The target is the Bacterial toxin 35 domain-containing protein from Bacillota, or possibly one domain of it. Its site combines a helical surface with a neighbouring strand and loops, and the binder is a nanobody.

Target sequence: MEVKKSNHHWEKLVPDKNWGKIKEMIIDVVQNGADIPYKSVSSRVKMVNGYLVQVTYKKLPDGTIRISDAWVK

Starting nanobody: QVQLVESGGGLVQPGGSLRLSCAASGSGLRLYDVGWYRQAPGEQRESVASMTNGGRTNYADSVKGRFTISRDNAKNTVALQMNSLKPEDTAVYYCHAEVAIRGVLLDYWGQGTQVTVSS

Predicted starting complex, target first:
Amino acid sequence: MEVKKSNHHWEKLVPDKNWGKIKEMIIDVVQNGADIPYKSVSSRVKMVNGYLVQVTYKKLPDGTIRISDAWVK
Amino acid sequence: QVQLVESGGGLVQPGGSLRLSCAASGSGLRLYDVGWYRQAPGEQRESVASMTNGGRTNYADSVKGRFTISRDNAKNTVALQMNSLKPEDTAVYYCHAEVAIRGVLLDYWGQGTQVTVSS
């Protein structure tokens, strides 16, 4: 579970690492965050309870969005 | 959390039409892939129609040309328009929503709504 790995630092925002809460934050960042450059992929960031959360995703040719990874900075 | 509630099922004669609706509460559905499944007694649950969060649709061969999935992200609803209904369409129909983040799935199912097609 790559999103839950310790190098993703979710314990800062979600001490119990509740996956449901983490996923809701990820969805919020994709919907409401700001675009930033990141490698060769699409990415957004949003401030969540004092921490920046970054999410990466792919936009397929048909417009479908697939969320790839997310972490707390 | 997303909760899904289906409505619109009922009894209809062969050749008739029904429109199923699925209302989501909690979180919005915009980033979810959505779908309709059905299960008749003694059979496995099967996918009927699906739509990605980008709007790409897929249908079971048995319903192509007769059923149409749609969604309204502003109203947080998913619909299944069912035309030219046949007795073999008789089943409990379930609304489904899912999102996958790199090998971890989050999905939700409705309680189901009965569709009965009989003369």

All structures and changes in binding described here are computed, not measured. Each step makes replacements in the template, the best design so far. Numbering is sequential along each chain, not by an antibody scheme, and residues belong to the binder unless marked as the target's.

## Step 1: N53T

N53 in CDR2 rests against target I65 and hydrogen-bonds to its backbone. Does binding get worse or better with N53T?

Prediction: Worse, most likely, so the template stays. No reliable pose emerges. The shorter, branched threonine may be unable to reach that backbone.

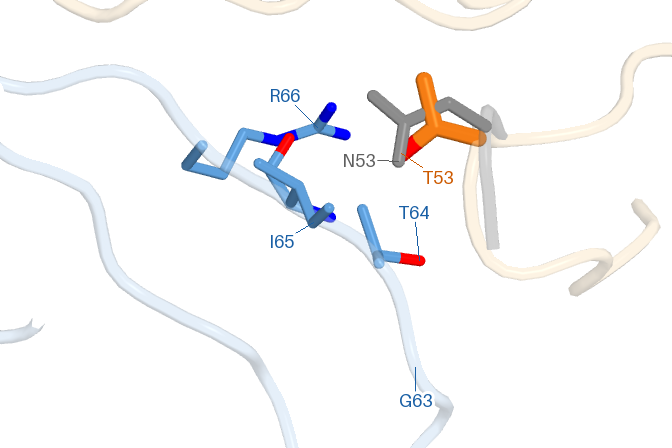
N53T overlaid on the template's pose near target T64 and I65, with the old side chain gray, the new one orange and target residues blue. Each close-up shows one of several predicted models, with close polar atoms joined by dashes; some don't hold up in repeat predictions, and the text doesn't count them.

## Step 2: R102P

R102 in CDR3 forms a salt bridge with target E2 and touches target S68. In which direction does R102P shift affinity?

Prediction: Upward; R102P enters the template. Proline gives up the bridge but still touches target S68. V99 gains target K23 and I27, and the G103 backbone bonds to target K4, while V104 leaves target M1. Proline may stiffen the loop in a useful shape.

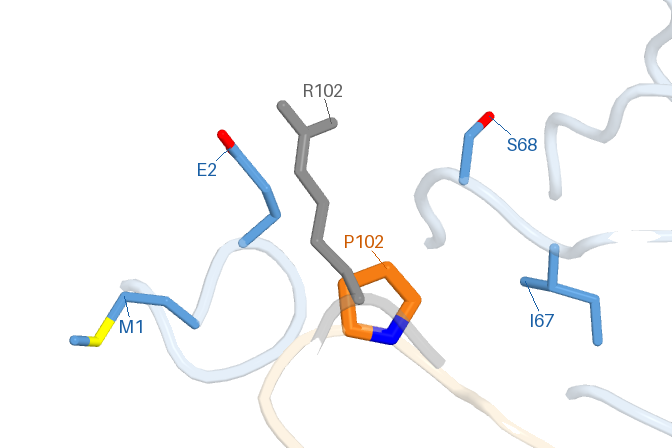
R102P beside target E2, I67 and S68.

## Step 3: R56T

R56 in CDR2 pairs with target D62 but lies near the like-charged target R66. Would R56T beat the template?

Prediction: Probably not; they would be about even, and R56 stays. Threonine hydrogen-bonds to target D62, so this bond and reduced repulsion may offset the lost salt bridge.

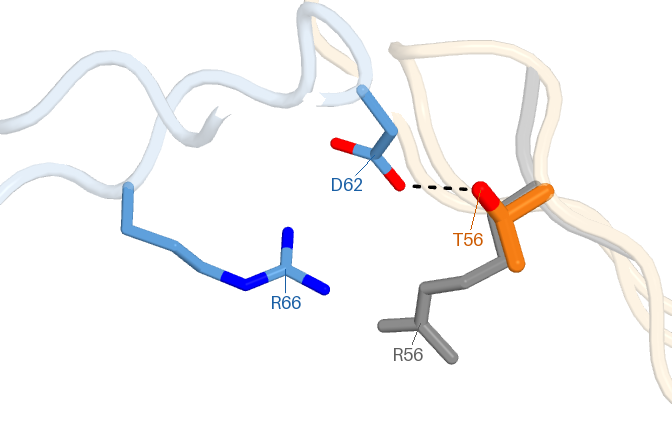
R56T beside target D62 and R66.

## Step 4: G103N/D107R

In CDR3, the G103 backbone bonds to target K4, and D107 grazes target K23. Does G103N/D107R sacrifice binding strength?

Prediction: Yes, strength is sacrificed. N103 meets target E2 instead, and R107 finds no lasting partner. V99 and V104 lose packing, and L106 a backbone hydrogen bond. The loop may need glycine's flexibility, though neither replacement is tested alone.

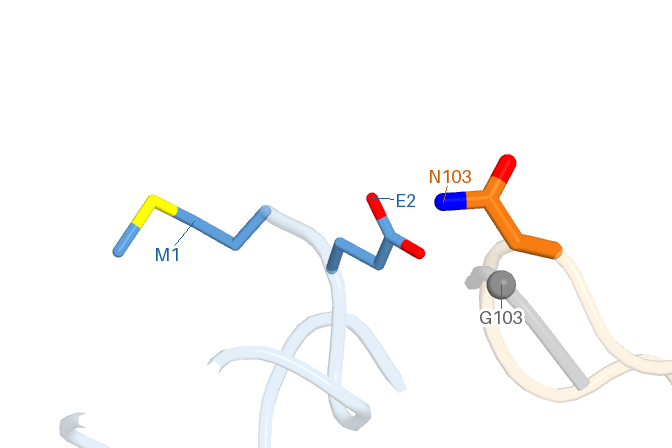
G103N beside target M1 and E2.

## Step 5: V99E/I101F

In CDR3, V99 touches target K23 and I27, while I101 nestles among target V3, K23, I26 and I67. Is V99E/I101F a gain, a loss or a wash?

Prediction: A large loss. E99 forms a salt bridge with target K23, and F101 meets target W19, I26 and I67, but L31 and Y32 lose some packing on the helix. The added charge or bulk may unsettle CDR1.

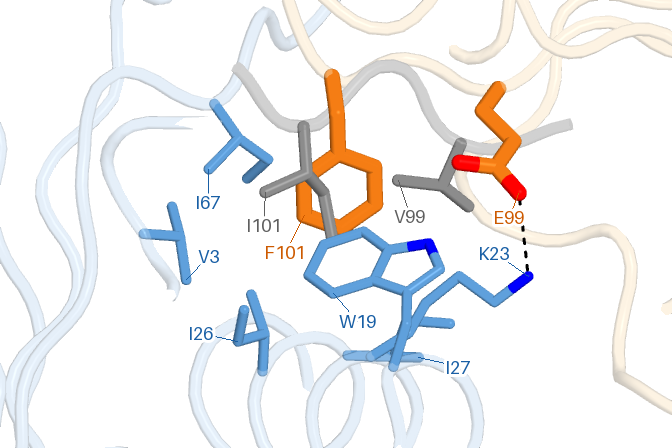
V99E/I101F among target W19, K23, I26, I27 and I67.

## Step 6: T52L/I101Y

T52 in CDR2 hydrogen-bonds to target T64, and I101 lies against target I26 and I67. True or false: T52L/I101Y weakens binding.

Prediction: True, it becomes far weaker, with no dependable pose. Leucine lacks threonine's hydroxyl, and tyrosine may crowd the space isoleucine fills; either could be responsible.

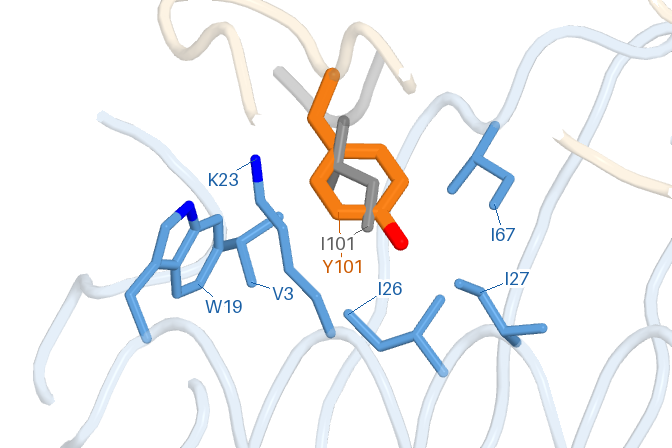
I101Y among target V3, K23, I26 and I67.

## Step 7: N53E/V104F

N53 bonds to the backbone of target I65, while V104 in CDR3 touches target V3 and W19. Is binding worse or better with N53E/V104F?

Prediction: Far worse, most likely. The nanobody docks differently, with E53 skimming target G63 and F104 against target M1, K23, I26, I27 and I67. Phenylalanine may compete for I101's place while glutamate gives up the hold on the strand.

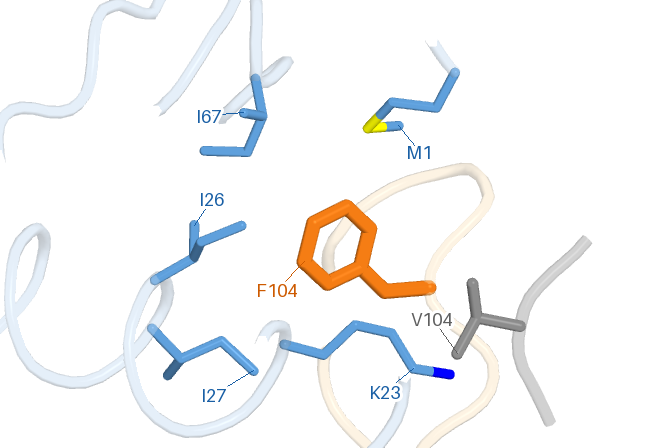
V104F near target K23, I26 and I67, with the template overlaid on the variant's pose.

## Step 8: L31I/D107K

L31 in CDR1 sits among target I27, V30, Q31 and I65, whereas D107 hardly reaches target K23. Which way does L31I/D107K move affinity?

Prediction: Sharply downward, without a trustworthy pose. Isoleucine's earlier branching may fit poorly, or lysine may repel target K23.

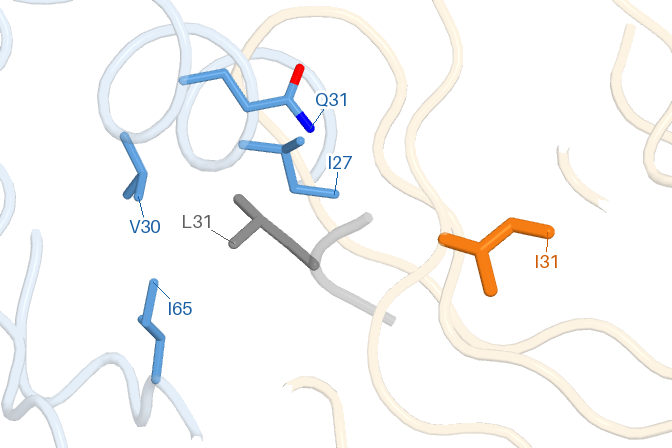
L31I overlaid on the template's pose, among target I27, V30, Q31 and I65.

## Step 9: L106F/Y108H

In CDR3, L106 leans on target K23 and makes a backbone hydrogen bond to it; Y108 has no regular partner. Would L106F/Y108H outbind the template?

Prediction: Most likely, yes, and both are carried forward. F106 covers target W19 and K23, while H108 only brushes that lysine. Y32 and P102 gain contacts, and V99 and G103 lose some. Aromatic packing against tryptophan may help, but the credit belongs to the pair.

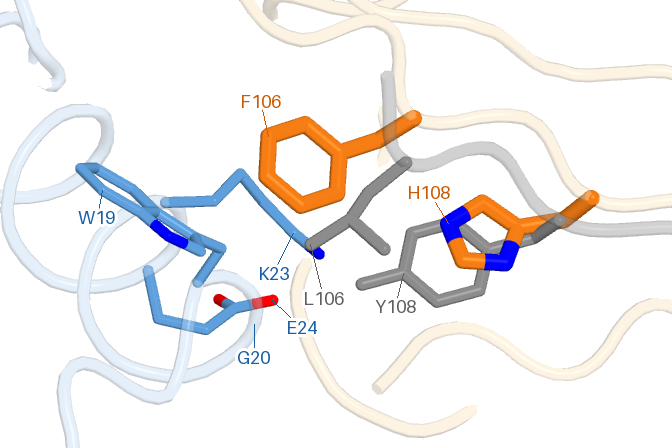
L106F/Y108H beside target W19, G20, K23 and E24.

## Step 10: D33G/G54N

D33 in CDR1 forms a salt bridge with target R66, and G54 in CDR2 skirts target D62, G63 and T64. Does D33G/G54N cost binding strength?

Prediction: Yes, a great deal, and the pose is uncertain. Glycine cannot form the bridge, and asparagine may crowd the target's turn.

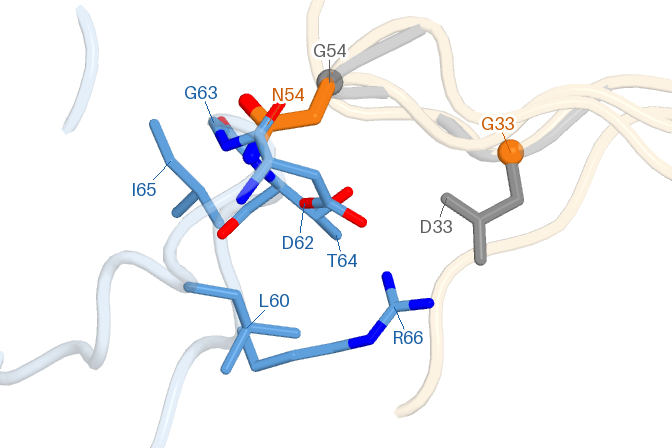
D33G/G54N overlaid on the template's pose, near target D62, G63, T64 and R66.

## Step 11: Y32M/F106Q

Y32 in CDR1 hydrogen-bonds to target K23 and touches target I27; F106 covers target W19 and K23. A quick check on Y32M/F106Q: gain, loss or wash?

Prediction: A heavy loss. Both new side chains make only glancing contact, and L31 leaves target Q31, although S27 gains packing on target E24. The rings probably cover the helix better than flexible chains do.

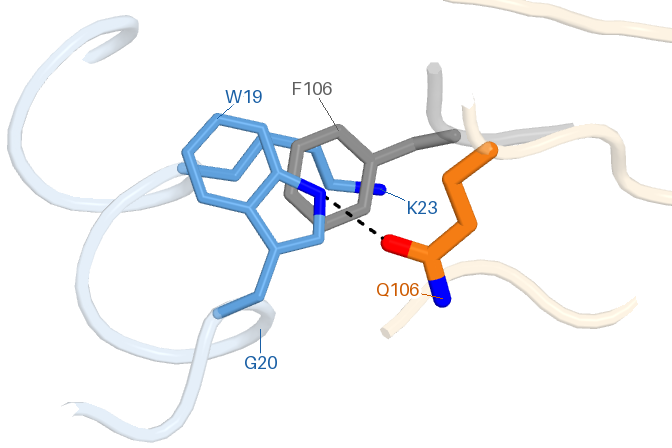
F106Q beside target W19, G20 and K23.

## Step 12: L31R/D33P

L31 occupies the patch around target I27 and I65, and D33 pairs with target R66. True or false: L31R/D33P makes a weaker binder.

Prediction: True, much weaker. The pose changes, and neither new residue keeps hold of the target. Arginine likely suits the nonpolar patch poorly, and proline offers no charge for the bridge.

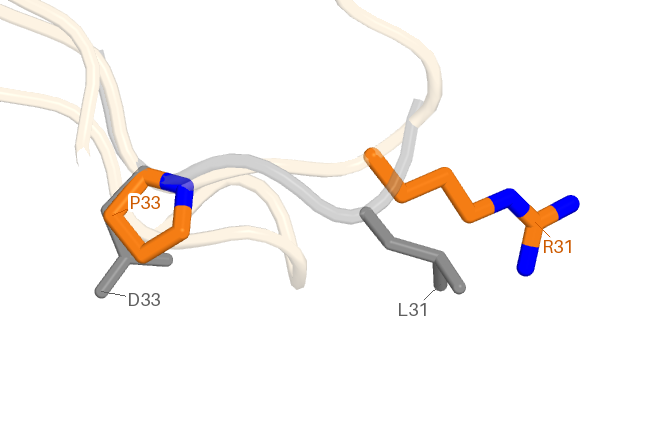
L31R/D33P with the template overlaid on the variant's pose and no target residue near enough to draw.

## Step 13: L31N/H108W

L31 lies against target I27, V30, Q31 and I65, while H108 brushes target K23. Does L31N/H108W make binding worse or better?

Prediction: Much worse, most likely, with no convincing pose. Polar asparagine is probably a poor substitute for leucine, though tryptophan's bulk may contribute.

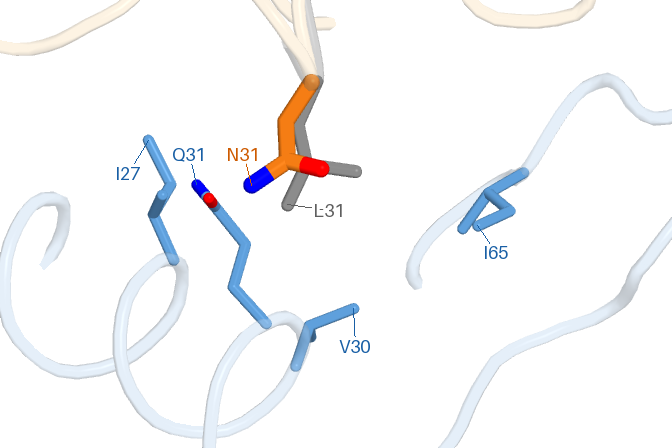
L31N overlaid on the template's pose, among target I27, V30, Q31 and I65.

## Step 14: N53E/F106L

N53 touches target T64 and bonds to the backbone of target I65; F106 rests on target W19 and K23. Where does N53E/F106L send affinity?

Prediction: Steeply downward, leaving the pose unresolved. Glutamate cannot donate a hydrogen bond as asparagine can, and returning to leucine removes the ring, so both may matter.

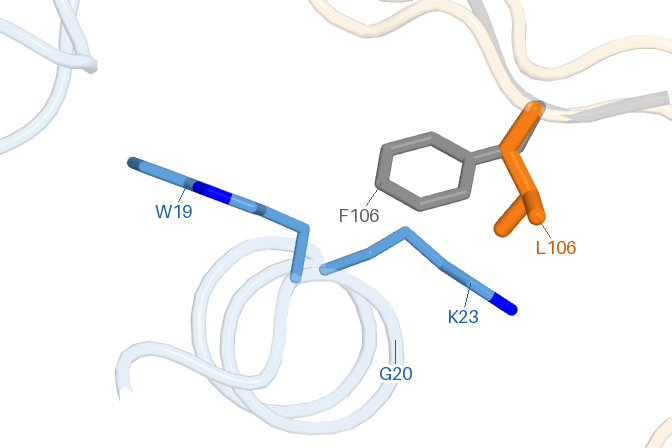
F106L overlaid on the template's pose, beside target W19, G20 and K23.

## Step 15: L31Y

L31 spans target I27, V30 and Q31 on the helix and target I65 on the strand. If built, would the L31Y variant beat the template?

Prediction: Probably not; it would fall short. Tyrosine loses target I27 but keeps the other contacts. This lone replacement suggests that leucine's shape matters, consistent with the paired changes here.

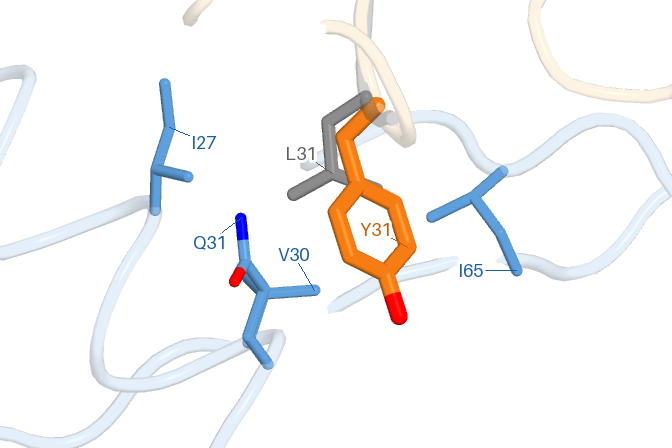
L31Y among target I27, V30, Q31 and I65.

## Step 16: S27Y/Y32H

In CDR1, S27 hydrogen-bonds to target E24, and Y32 engages target K23 and I27. Does S27Y/Y32H give up binding strength?

Prediction: Yes, by a wide margin. Y27 rests on target E24, H32 scarcely reaches target I27, and V99 and P102 lose contacts. Losing both CDR1 hydrogen bonds plausibly loosens the hold on the helix.

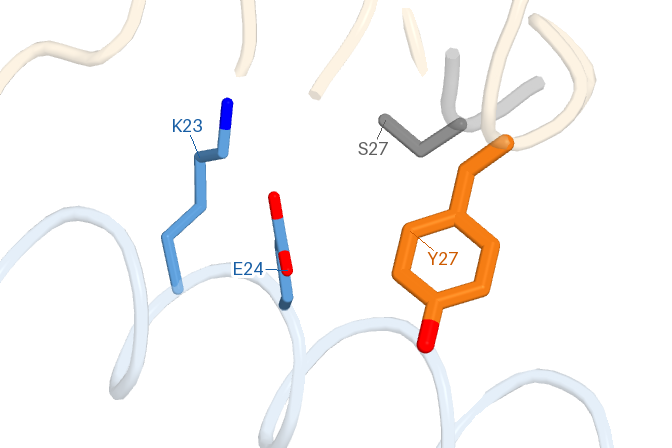
S27Y beside target K23 and E24.

## Step 17: A100V/D107P

In CDR3, A100 grazes target I67, and D107 now has no stable contact. Is A100V/D107P a gain, a loss or a wash?

Prediction: A gain, and both join the template. V100 meets target R66, while P107 stays unengaged. Q1 gains target G20, and V99 trades target K23 for target I27; S27 and P102 lose their respective contacts with target E24 and E2. Added packing, a stiffer loop or both may be responsible.

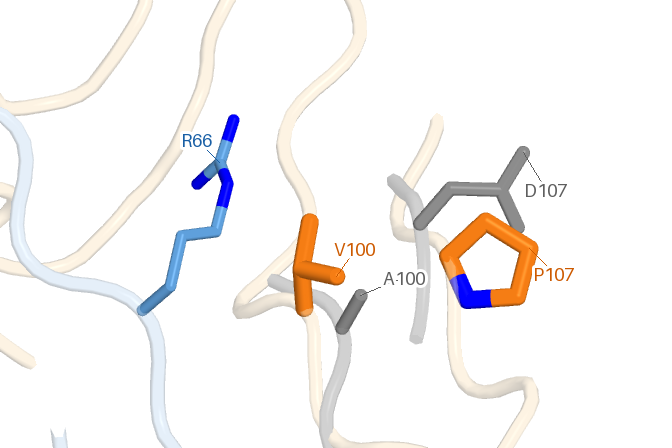
A100V/D107P with target R66.

## What the target wants

The best design carries A100V/R102P/L106F/D107P/Y108H. It is predicted to bind far better than the starting nanobody, with a confidently modelled interface.

Final sequence: QVQLVESGGGLVQPGGSLRLSCAASGSGLRLYDVGWYRQAPGEQRESVASMTNGGRTNYADSVKGRFTISRDNAKNTVALQMNSLKPEDTAVYYCHAEVVIPGVLFPHWGQGTQVTVSS

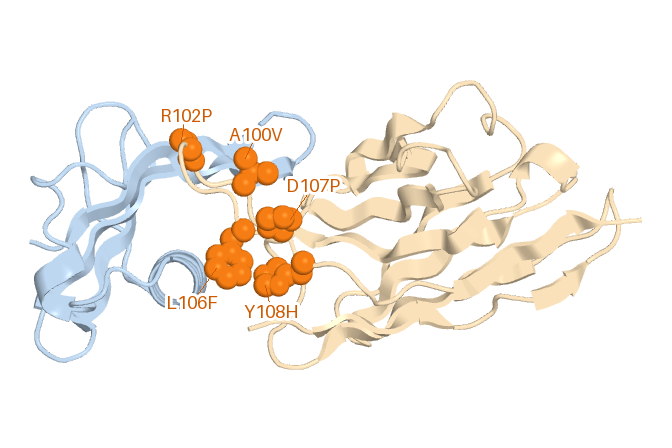
The final complex, with the target pale blue, the binder pale orange and side chains that differ from the start as orange spheres.

The predictions favor aliphatic side chains between helix and strand: L31 against target I27, V30 and I65, and I101 against target I26 and I67. Along the strand they favor polar partners, with acidic D33 at target R66, the T52 hydroxyl at target T64 and the N53 amide at the backbone of target I65. On the helix they favor rings, with F106 on target W19, and Y32 and H108 both hydrogen-bonding to target K23 in the final model.

All the predicted gains come from CDR3, in steps that add proline or enlarge nonpolar side chains, while position 56 tolerates threonine. The predictions argue against replacing L31 or N53. Less directly, since the evidence comes from pairs, they also discourage aromatics at 101, positive charge at 107, and removing D33 or Y32.